Researcher: The target is a thioredoxin-like fold domain-containing protein, with this sequence: MGKLILLKKHNCTGCELVDLYLTNEGIHYHTYDVEAAPELAAKYGVMSVPVLLKLDDEGEEVDRIVGYAPDAISQMIE

The starting nanobody, numbered sequentially along its chain, is: EVQLVESGGGLVQPGRSLTLSCAASGFTVSTSIMGWYRQAPGKQRELVAAIDKYNPALADSVKGRFTISRDNAKNSIYLQMNSLRPEDTALYYCAAFDSHLGGSAYWGQGTQVTVSS

The two are predicted to dock like this:
């Protein structure tokens, strides 16, 4: 069973938009603050936020969405 | 130059309604991501509503009470606020989001909404 992780930081308007979209759509996801714990950003090569990662059961990235992109997010979840 | 001018704030009693307006210039609202933030003294700002090309979204704290809309002919967005509560008291800001990476925003000066008996 895979999962969705939103990599974000404080004072990030794009991150706030993605958070609003996901919660408004009732989509379950986890958040990860790249400023508090940068090791996850380094693991997945994430240089800027927001990034929504889709991971498999082993924690391997199977897809990603960079920035605020509701159409792409919808397709990734389908 | 991008400009956002909010209006419609005021002092109202709990349970009443207000409509906030945001007139935009320097870009077209119909193809933009727009939203409303609010910030009460001593608190972090909160994105309460956003509208993109197709769909509105509302924060859980205001769902069922607030509605965001767009009027392309007036190049404006609106926030209809019904059943107002004291906790809705805040300075309300209109924002236009840059869809590029990083999510930069342009801000208006804000309009004060005060809900008090």
């Amino acid at each position: 069973m895979g999962k969705l992780i939103l990599l974000k930081k404080h004072n990030c308007t794009g991150c706030e938009l993605v958070d609003l979209y996901l919660t408004n759509e009732g989509i379950h996801y986890h958040t990860y603050d790249v400023e508090a714990a940068p090791e996850l950003a380094a693991k997945y090569g994430v240089m800027s936020v927001p990034v929504l990662l889709k991971l498999d059961d082993e924690g391997e990235e199977v897809d990603r969405i960079v920035g605020y992109a509701p159409d792409a997010i919808s397709q990734m979840i389908e | 130059e991008v400009q956002l001018v909010e209006s419609g704030g005021g002092l109202v009693q709990p349970g009443r309604s207000l409509t906030l307006s945001c007139a935009a210039s320097g870009f077209t609202v119909s193809t933009s991501i727009m939203g409303w933030y609010r910030q009460a003294p001593g608190k972090q700002r909160e994105l309460v509503a956003a509208i993109d090309k197709y769909n509105p979204a509302l924060a859980d704290s205001v769902k069922g009470r607030f509605t965001i809309s767009r009027d392309n002919a007036k190049n404006s967005i609106y926030l209809q606020m019904n059943s107002l509560r004291p906790e809705d008291t805040a300075l309300y800001y209109c924002a236009a989001f840059d869809s590029h990476l990083g999510g930069s925003a342009y801000w208006g000066q804000g309009t004060q909404v005060t809900v008090s008996s």

Modeller: All structures and outcomes here are computed predictions rather than measurements, and real binding may differ.

Researcher: Does L101T+G103E give the target a stronger partner than the starting nanobody?

Modeller: Yes, a stronger predicted partner, and it becomes the parent sequence. In CDR3, T101 brushes target G14, P50 and Y68, where leucine made no steady contact. Position 103 loses its backbone hydrogen bond to target T13, but binder G102 and S104 each gain one, and G102 also bonds to the backbone of target G14. The loop probably sits better as a whole.

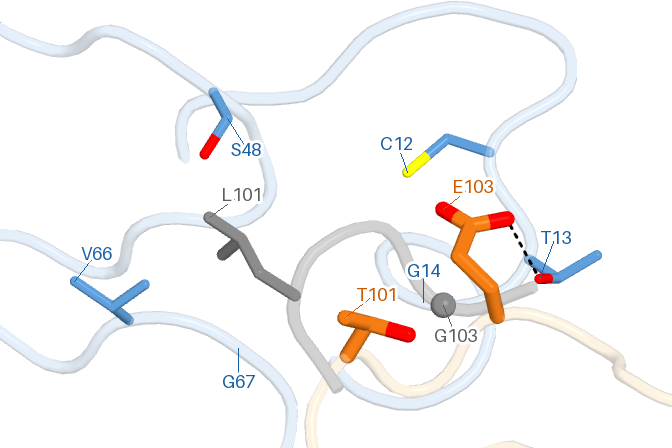
G103E and L101T near target T13, G14 and G67, with old side chains gray, new ones orange and target residues blue. Here and below, any dashes link polar atoms that lie close in one sampled model; the text counts only contacts that most of the models share.

Researcher: How does L58F+E103R alter recognition of the target?

Modeller: Predicted recognition worsens sharply. In the parent, the backbone of CDR2 residue L58 bonds to target N24, and E103 grazes target T13 and G14. This design cannot be placed reliably, so no new contacts explain the loss.

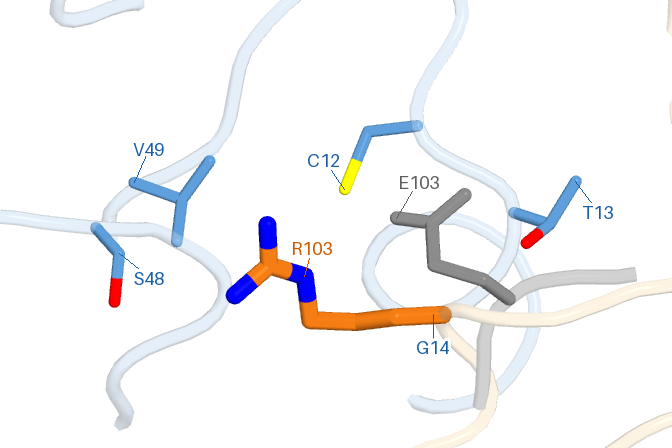
E103R near target C12, T13 and G14.

Researcher: What is the expected effect of D52W+F97I on binding?

Modeller: It is expected to diminish binding greatly, leaving no dependable arrangement. Binder D52 in CDR2 hydrogen-bonds to target Y68, and F97 in CDR3 rests against target T13 and L17. Losing both the carboxylate and the phenyl ring may undo these contacts.

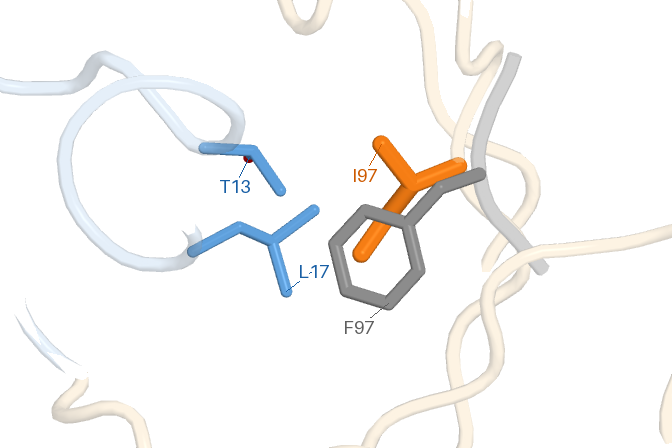
F97I beside target T13 and L17.

Researcher: How does A57G+L58I+S99T compare with the parent sequence in affinity?

Modeller: Its predicted affinity matches closely, and the parent stays. Glycine loosens position 57's packing against target L20 and N24, and framework K63 loses its hold on that asparagine. However, I58 keeps the backbone bond to target N24, and T99 in CDR3 skims target Y68 as serine did.

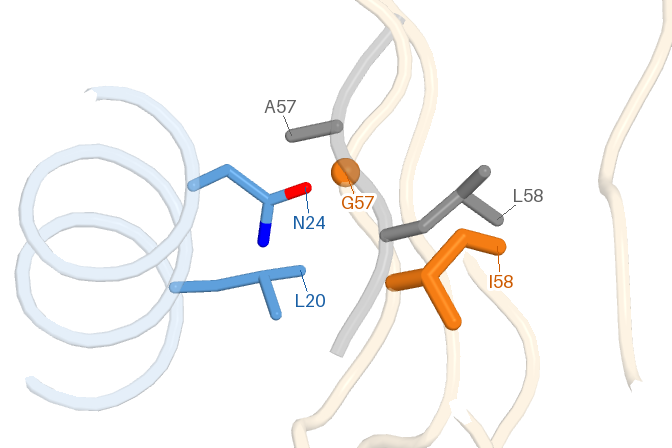
A57G and L58I beside target L20 and N24.

Researcher: Does binding rise after L58N+F97D+G102S?

Modeller: No, predicted binding falls, and the binder shifts. Positions 58 and 102 lose their backbone bonds, while D97 trades aromatic packing for a hydrogen bond to the backbone of target G14. In the framework, Y37 switches its bonding from target E16 to T13, and R45 loses its salt bridge to target E16.

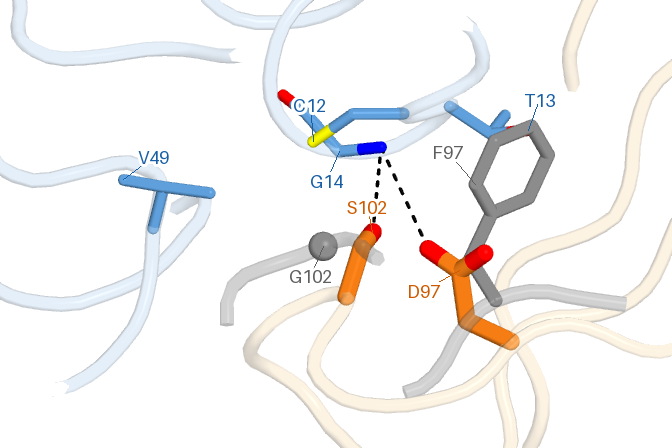
G102S and F97D near target T13, G14 and V49, with the old binder laid onto the new pose.

Researcher: Is I33K+G102L an improvement over the parent sequence?

Modeller: No, it is a large predicted step backward, with no trustworthy placement. I33 in CDR1 lies against target L17 and Y68, a hydrophobic patch that may not suit lysine's charge. Leucine might also crowd the spot where binder G102 bonds to target T13 and G14.

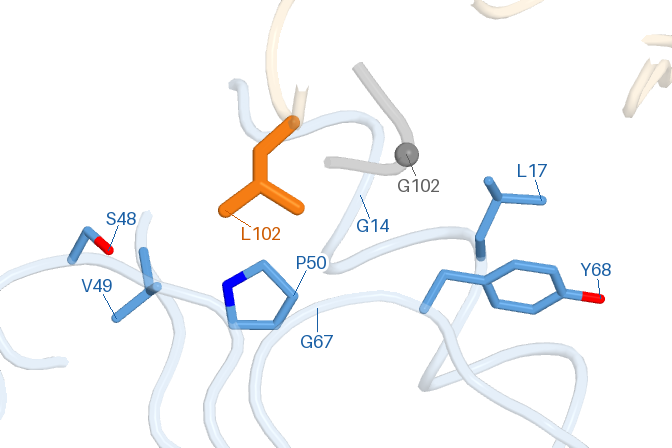
G102L laid onto the earlier design's pose, near target G14, P50 and Y68.

Researcher: Does Y54V+L58S make a stronger partner for the target?

Modeller: No, a weaker one is predicted. Position 54 in CDR2 loses its light touch on target D71. S58 keeps the backbone bond to target N24, but binder K63 no longer packs there. These small changes explain the decline only partly.

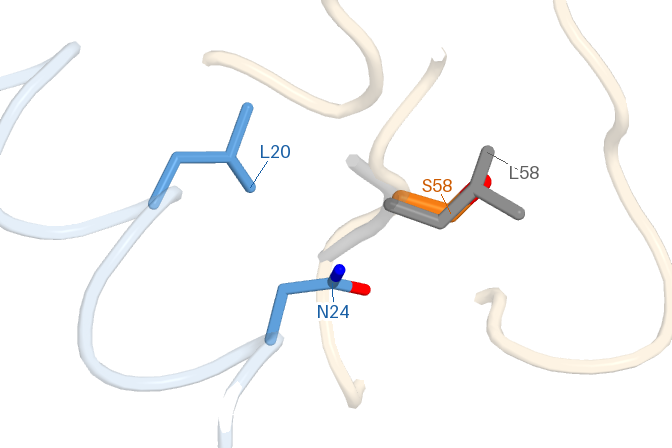
L58S beside target L20 and N24.

Researcher: What does D52V+Y54K do to recognition?

Modeller: Modelled recognition becomes much worse, and the binder's position is uncertain. Valine cannot reproduce the side-chain hydrogen bond from D52 to target Y68. Lysine might seem suited to target D71, which Y54 grazes, but it does not rescue this design.

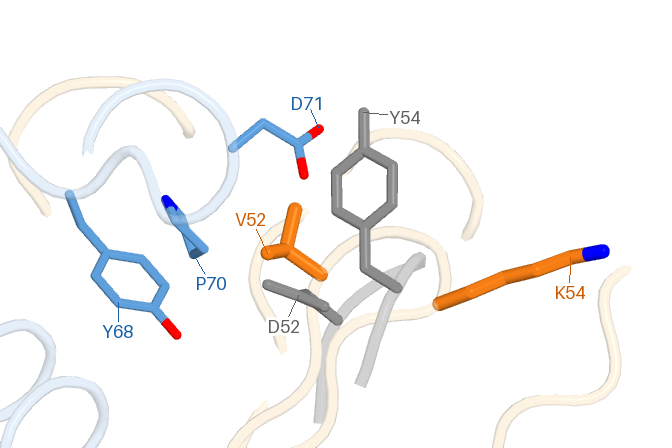
D52V and Y54K near target Y68, P70 and D71.

Researcher: What effect should D52S+F97R+T101N have on binding?

Modeller: It is expected to diminish binding severely. No credible complex emerges, so the cause is an inference: serine may not reach target Y68, and arginine brings charge where F97 meets target T13 and L17. Binder T101 has only light contacts to lose.

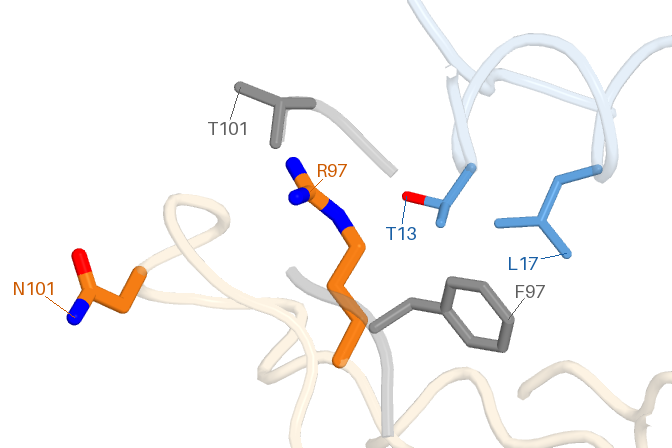
F97R and T101N laid onto the earlier design's pose, with target T13 and L17.

Researcher: Where does Y54D+L58Y+S99I stand against the parent sequence in affinity?

Modeller: It falls far short in the prediction, without a settled binding mode. The parent's Y54 and S99 only brush target D71 and Y68, respectively, and L58 bonds through its backbone. Repulsion between the new aspartate and target D71 is one possibility.

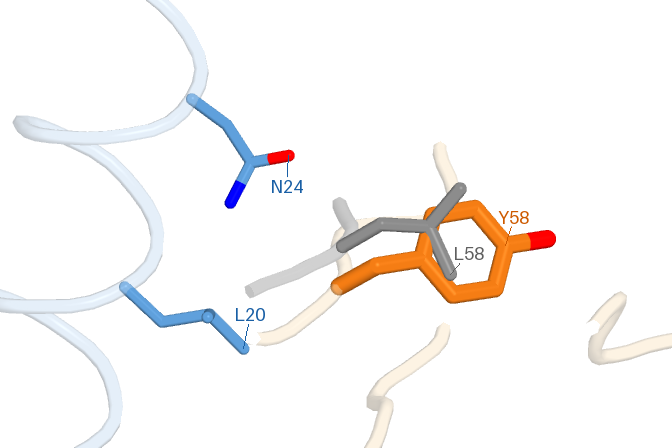
L58Y beside target L20 and N24.

Researcher: Does binding go up with D52G+A57K+S99G?

Modeller: No, computed binding drops steeply, and the geometry is unresolved. G52 lacks the group that bonds to target Y68, and lysine may fit poorly where A57 meets target L20 and N24. The added glycines could also loosen their loops.

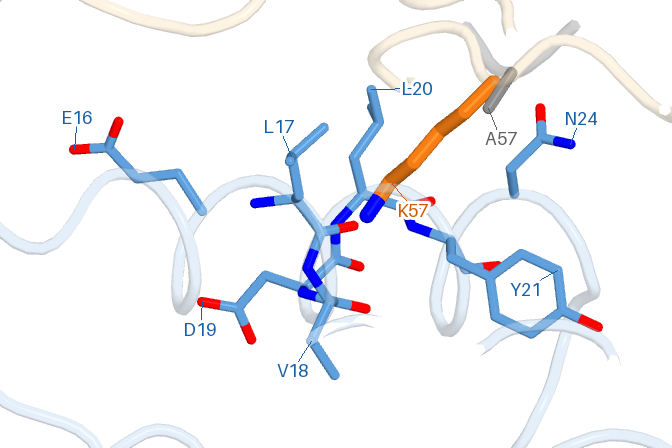
A57K laid onto the earlier design's pose, near target L20, Y21 and N24.

Researcher: Does N55R+A57L+L58Y improve on the parent sequence?

Modeller: Yes, it is a predicted improvement and becomes the new parent. In CDR2, R55 forms a salt bridge with target E25, where asparagine had no steady contact. L57 extends alanine's packing on the target helix from L20 and N24 to Y21. Y58 keeps the backbone bond to target N24, although binder K63 lets go. Charge pairing and broader packing plausibly both help, and tyrosine at 58 is evidently tolerated here.

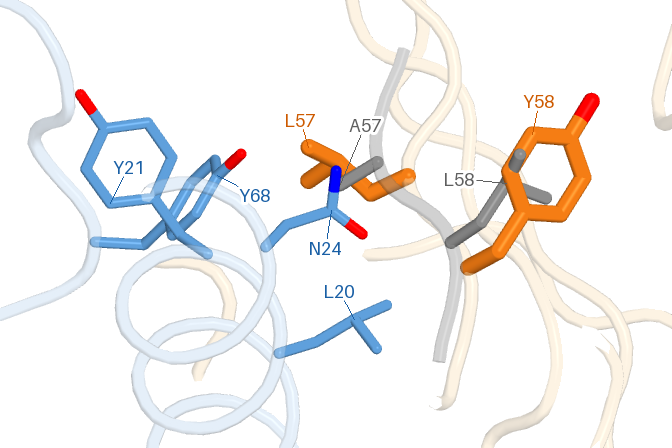
A57L and L58Y beside target L20, Y21 and N24.

Researcher: Does S104V+A105K give the target a stronger partner?

Modeller: Yes, it is predicted to be stronger, and both mutations join the parent sequence. In CDR3, V104 keeps serine's backbone bond to target T13 and adds packing there, while K105 gives up alanine's faint contact. Binder H100 gains a backbone-to-backbone bond with target Y68. These gains apparently outweigh the loss of I33's packing against target L17, and of F97's packing and G102's bond at target T13.

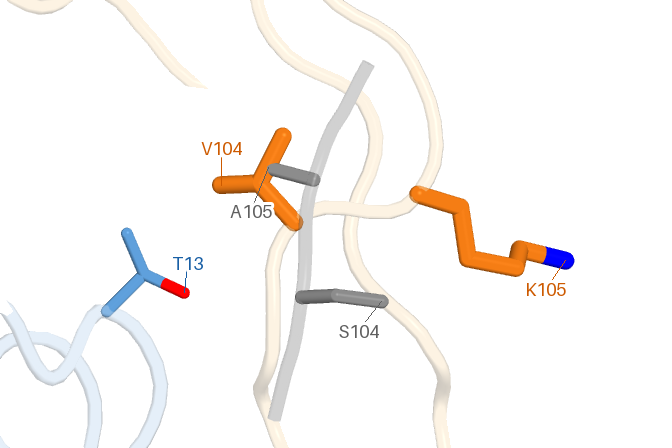
S104V and A105K near target T13.

Researcher: How does Y54D+V104T change recognition?

Modeller: Predicted recognition worsens. In this parent, Y54 hydrogen-bonds to target D71, whereas aspartate, shorter and negatively charged, makes no lasting contact. T104 preserves valine's contacts with target T13. Elsewhere, binder D52 gains packing against target Y68, but binder G102 loses its bond to target G14.

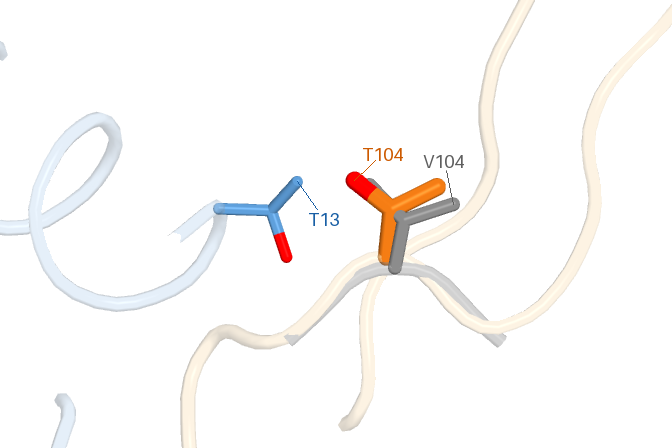
V104T beside target T13.

Researcher: What is R55Y+L57I expected to do to binding?

Modeller: It is expected to diminish binding greatly. Y55 only skims target Y21 and E25, replacing the salt bridge, and binder D52 loses its bond to target Y68. I57 contacts the same residues as leucine, so the missing polar interactions seem the likelier cause.

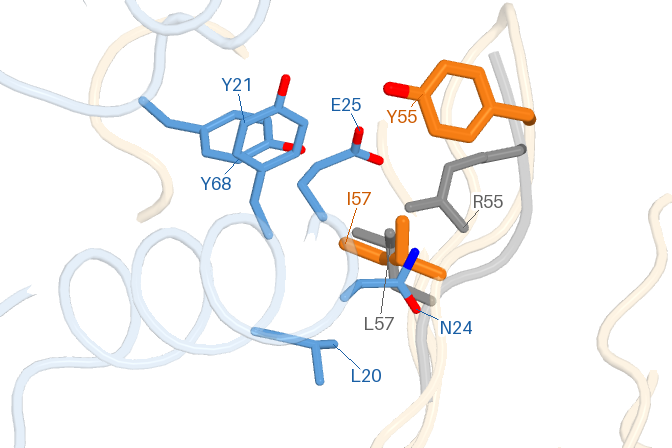
L57I and R55Y near target L20, Y21, N24 and E25.

Researcher: How does the affinity of Y54A+R55I+L57D compare with the parent's?

Modeller: Its modelled affinity falls far short. A54 and I55 lose the hydrogen bond to target D71 and the salt bridge to target E25. D57 still meets target L20 and N24, but loses Y21 and brings a negative charge close to E25, probably replacing attraction with repulsion.

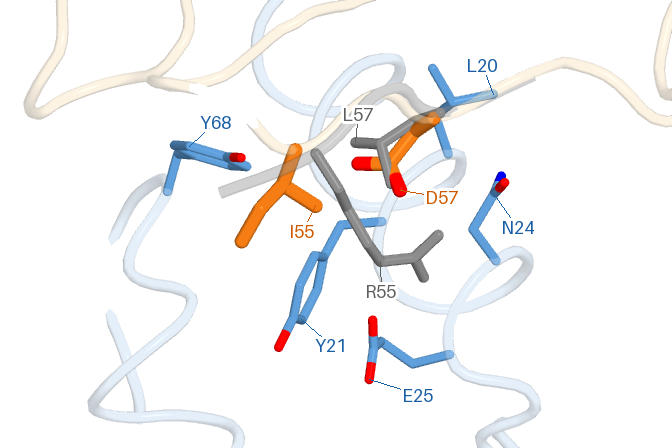
L57D and R55I near target L20, Y21, N24 and E25.

Researcher: Does binding rise after D52Y+G102R?

Modeller: No, predicted binding falls heavily, with no convincing docking. In the parent, D52 bonds to target Y68 and G102 to the backbone of target G14. Both replacements are much bulkier and may obstruct these close approaches.

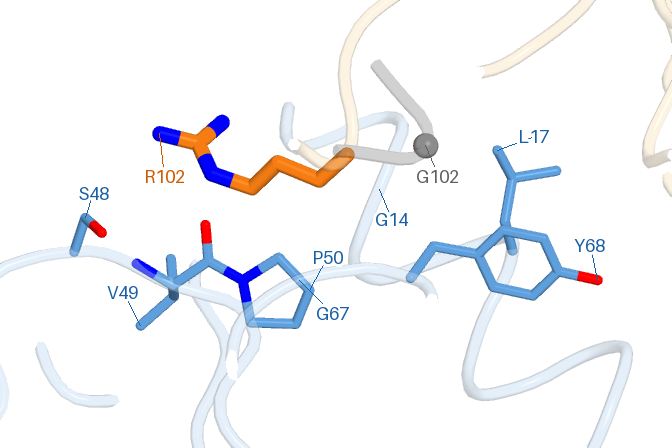
G102R near target G14, V49, P50 and Y68.

Researcher: Is R55N+V104S an improvement over the parent sequence?

Modeller: No, restoring these starting residues is a predicted step backward. N55 loses the salt bridge to target E25. S104 still bonds to and packs against target T13, and binder I33, F97 and G102 regain earlier contacts. That points toward the salt bridge, although neither mutation is isolated.

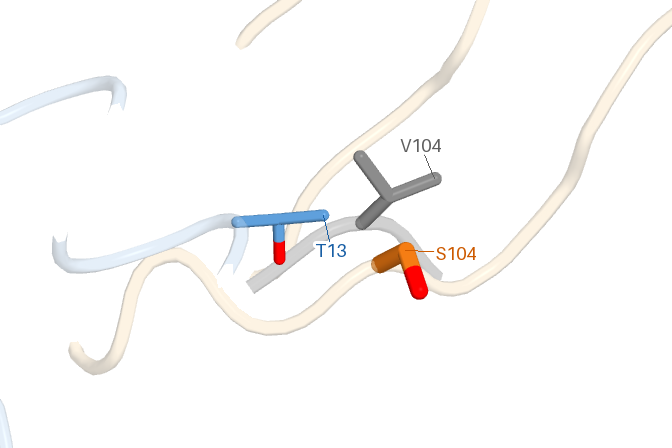
V104S beside target T13.

Researcher: Does D52V+T101Q make a stronger partner for the target?

Modeller: No, a much weaker one is predicted. V52 merely grazes target Y68 instead of hydrogen-bonding to it. Q101 retains only the Y68 contact among threonine's light touches on the target, and binder H100 loses its backbone bond to that tyrosine. A weakened hold on target Y68 may explain the drop.

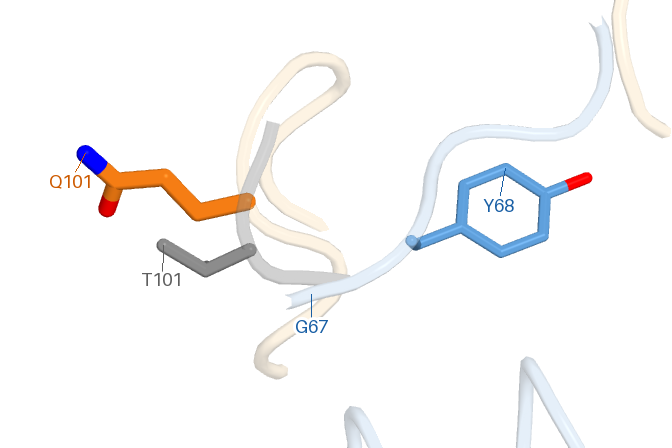
T101Q beside target G67 and Y68.

Researcher: Which design is best overall?

Modeller: The one carrying N55R+A57L+L58Y+L101T+G103E+S104V+A105K. It is predicted to bind far better than the starting nanobody, with a confidently modelled interface. Its sequence is: EVQLVESGGGLVQPGRSLTLSCAASGFTVSTSIMGWYRQAPGKQRELVAAIDKYRPLYADSVKGRFTISRDNAKNSIYLQMNSLRPEDTALYYCAAFDSHTGEVKYWGQGTQVTVSS

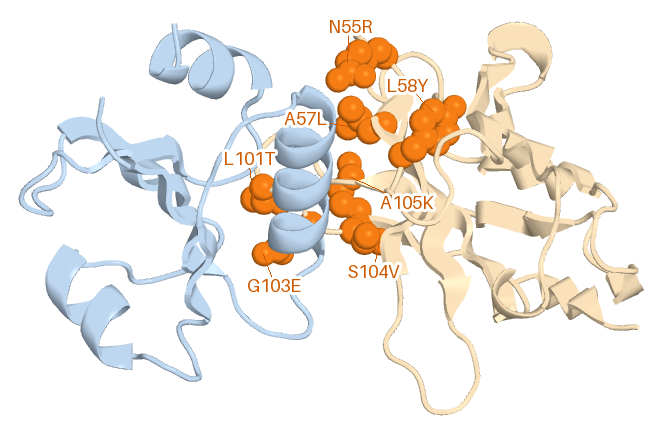
The whole final complex, with the target pale blue, the binder pale orange and side chains that differ from the start as orange spheres.

Researcher: What does this target want from a binder?

Modeller: The predictions favor hydrophobic packing along the target's helical face, bordered by matched polar groups. In CDR2, that means aspartate at 52 for target Y68, tyrosine at 54 for target D71, arginine at 55 for target E25, and leucine at 57 against target L20, Y21 and N24. Position 58 bonds through its backbone, and its side-chain preference is less clear.

In CDR3, they favor phenylalanine at 97 against target L17, glycine at 102 and valine at 104, with the backbones of 100, 102 and 104 bonding to target Y68, G14 and T13, respectively. Binder I33, L47 and W107 supply further nonpolar packing, and framework Y37 bonds to target E16.

The predictions disfavor replacing binder D52, Y54, R55 or F97, enlarging G102, or placing acidic side chains near target E25 or D71. Because every design combines mutations, each single-position preference remains an inference.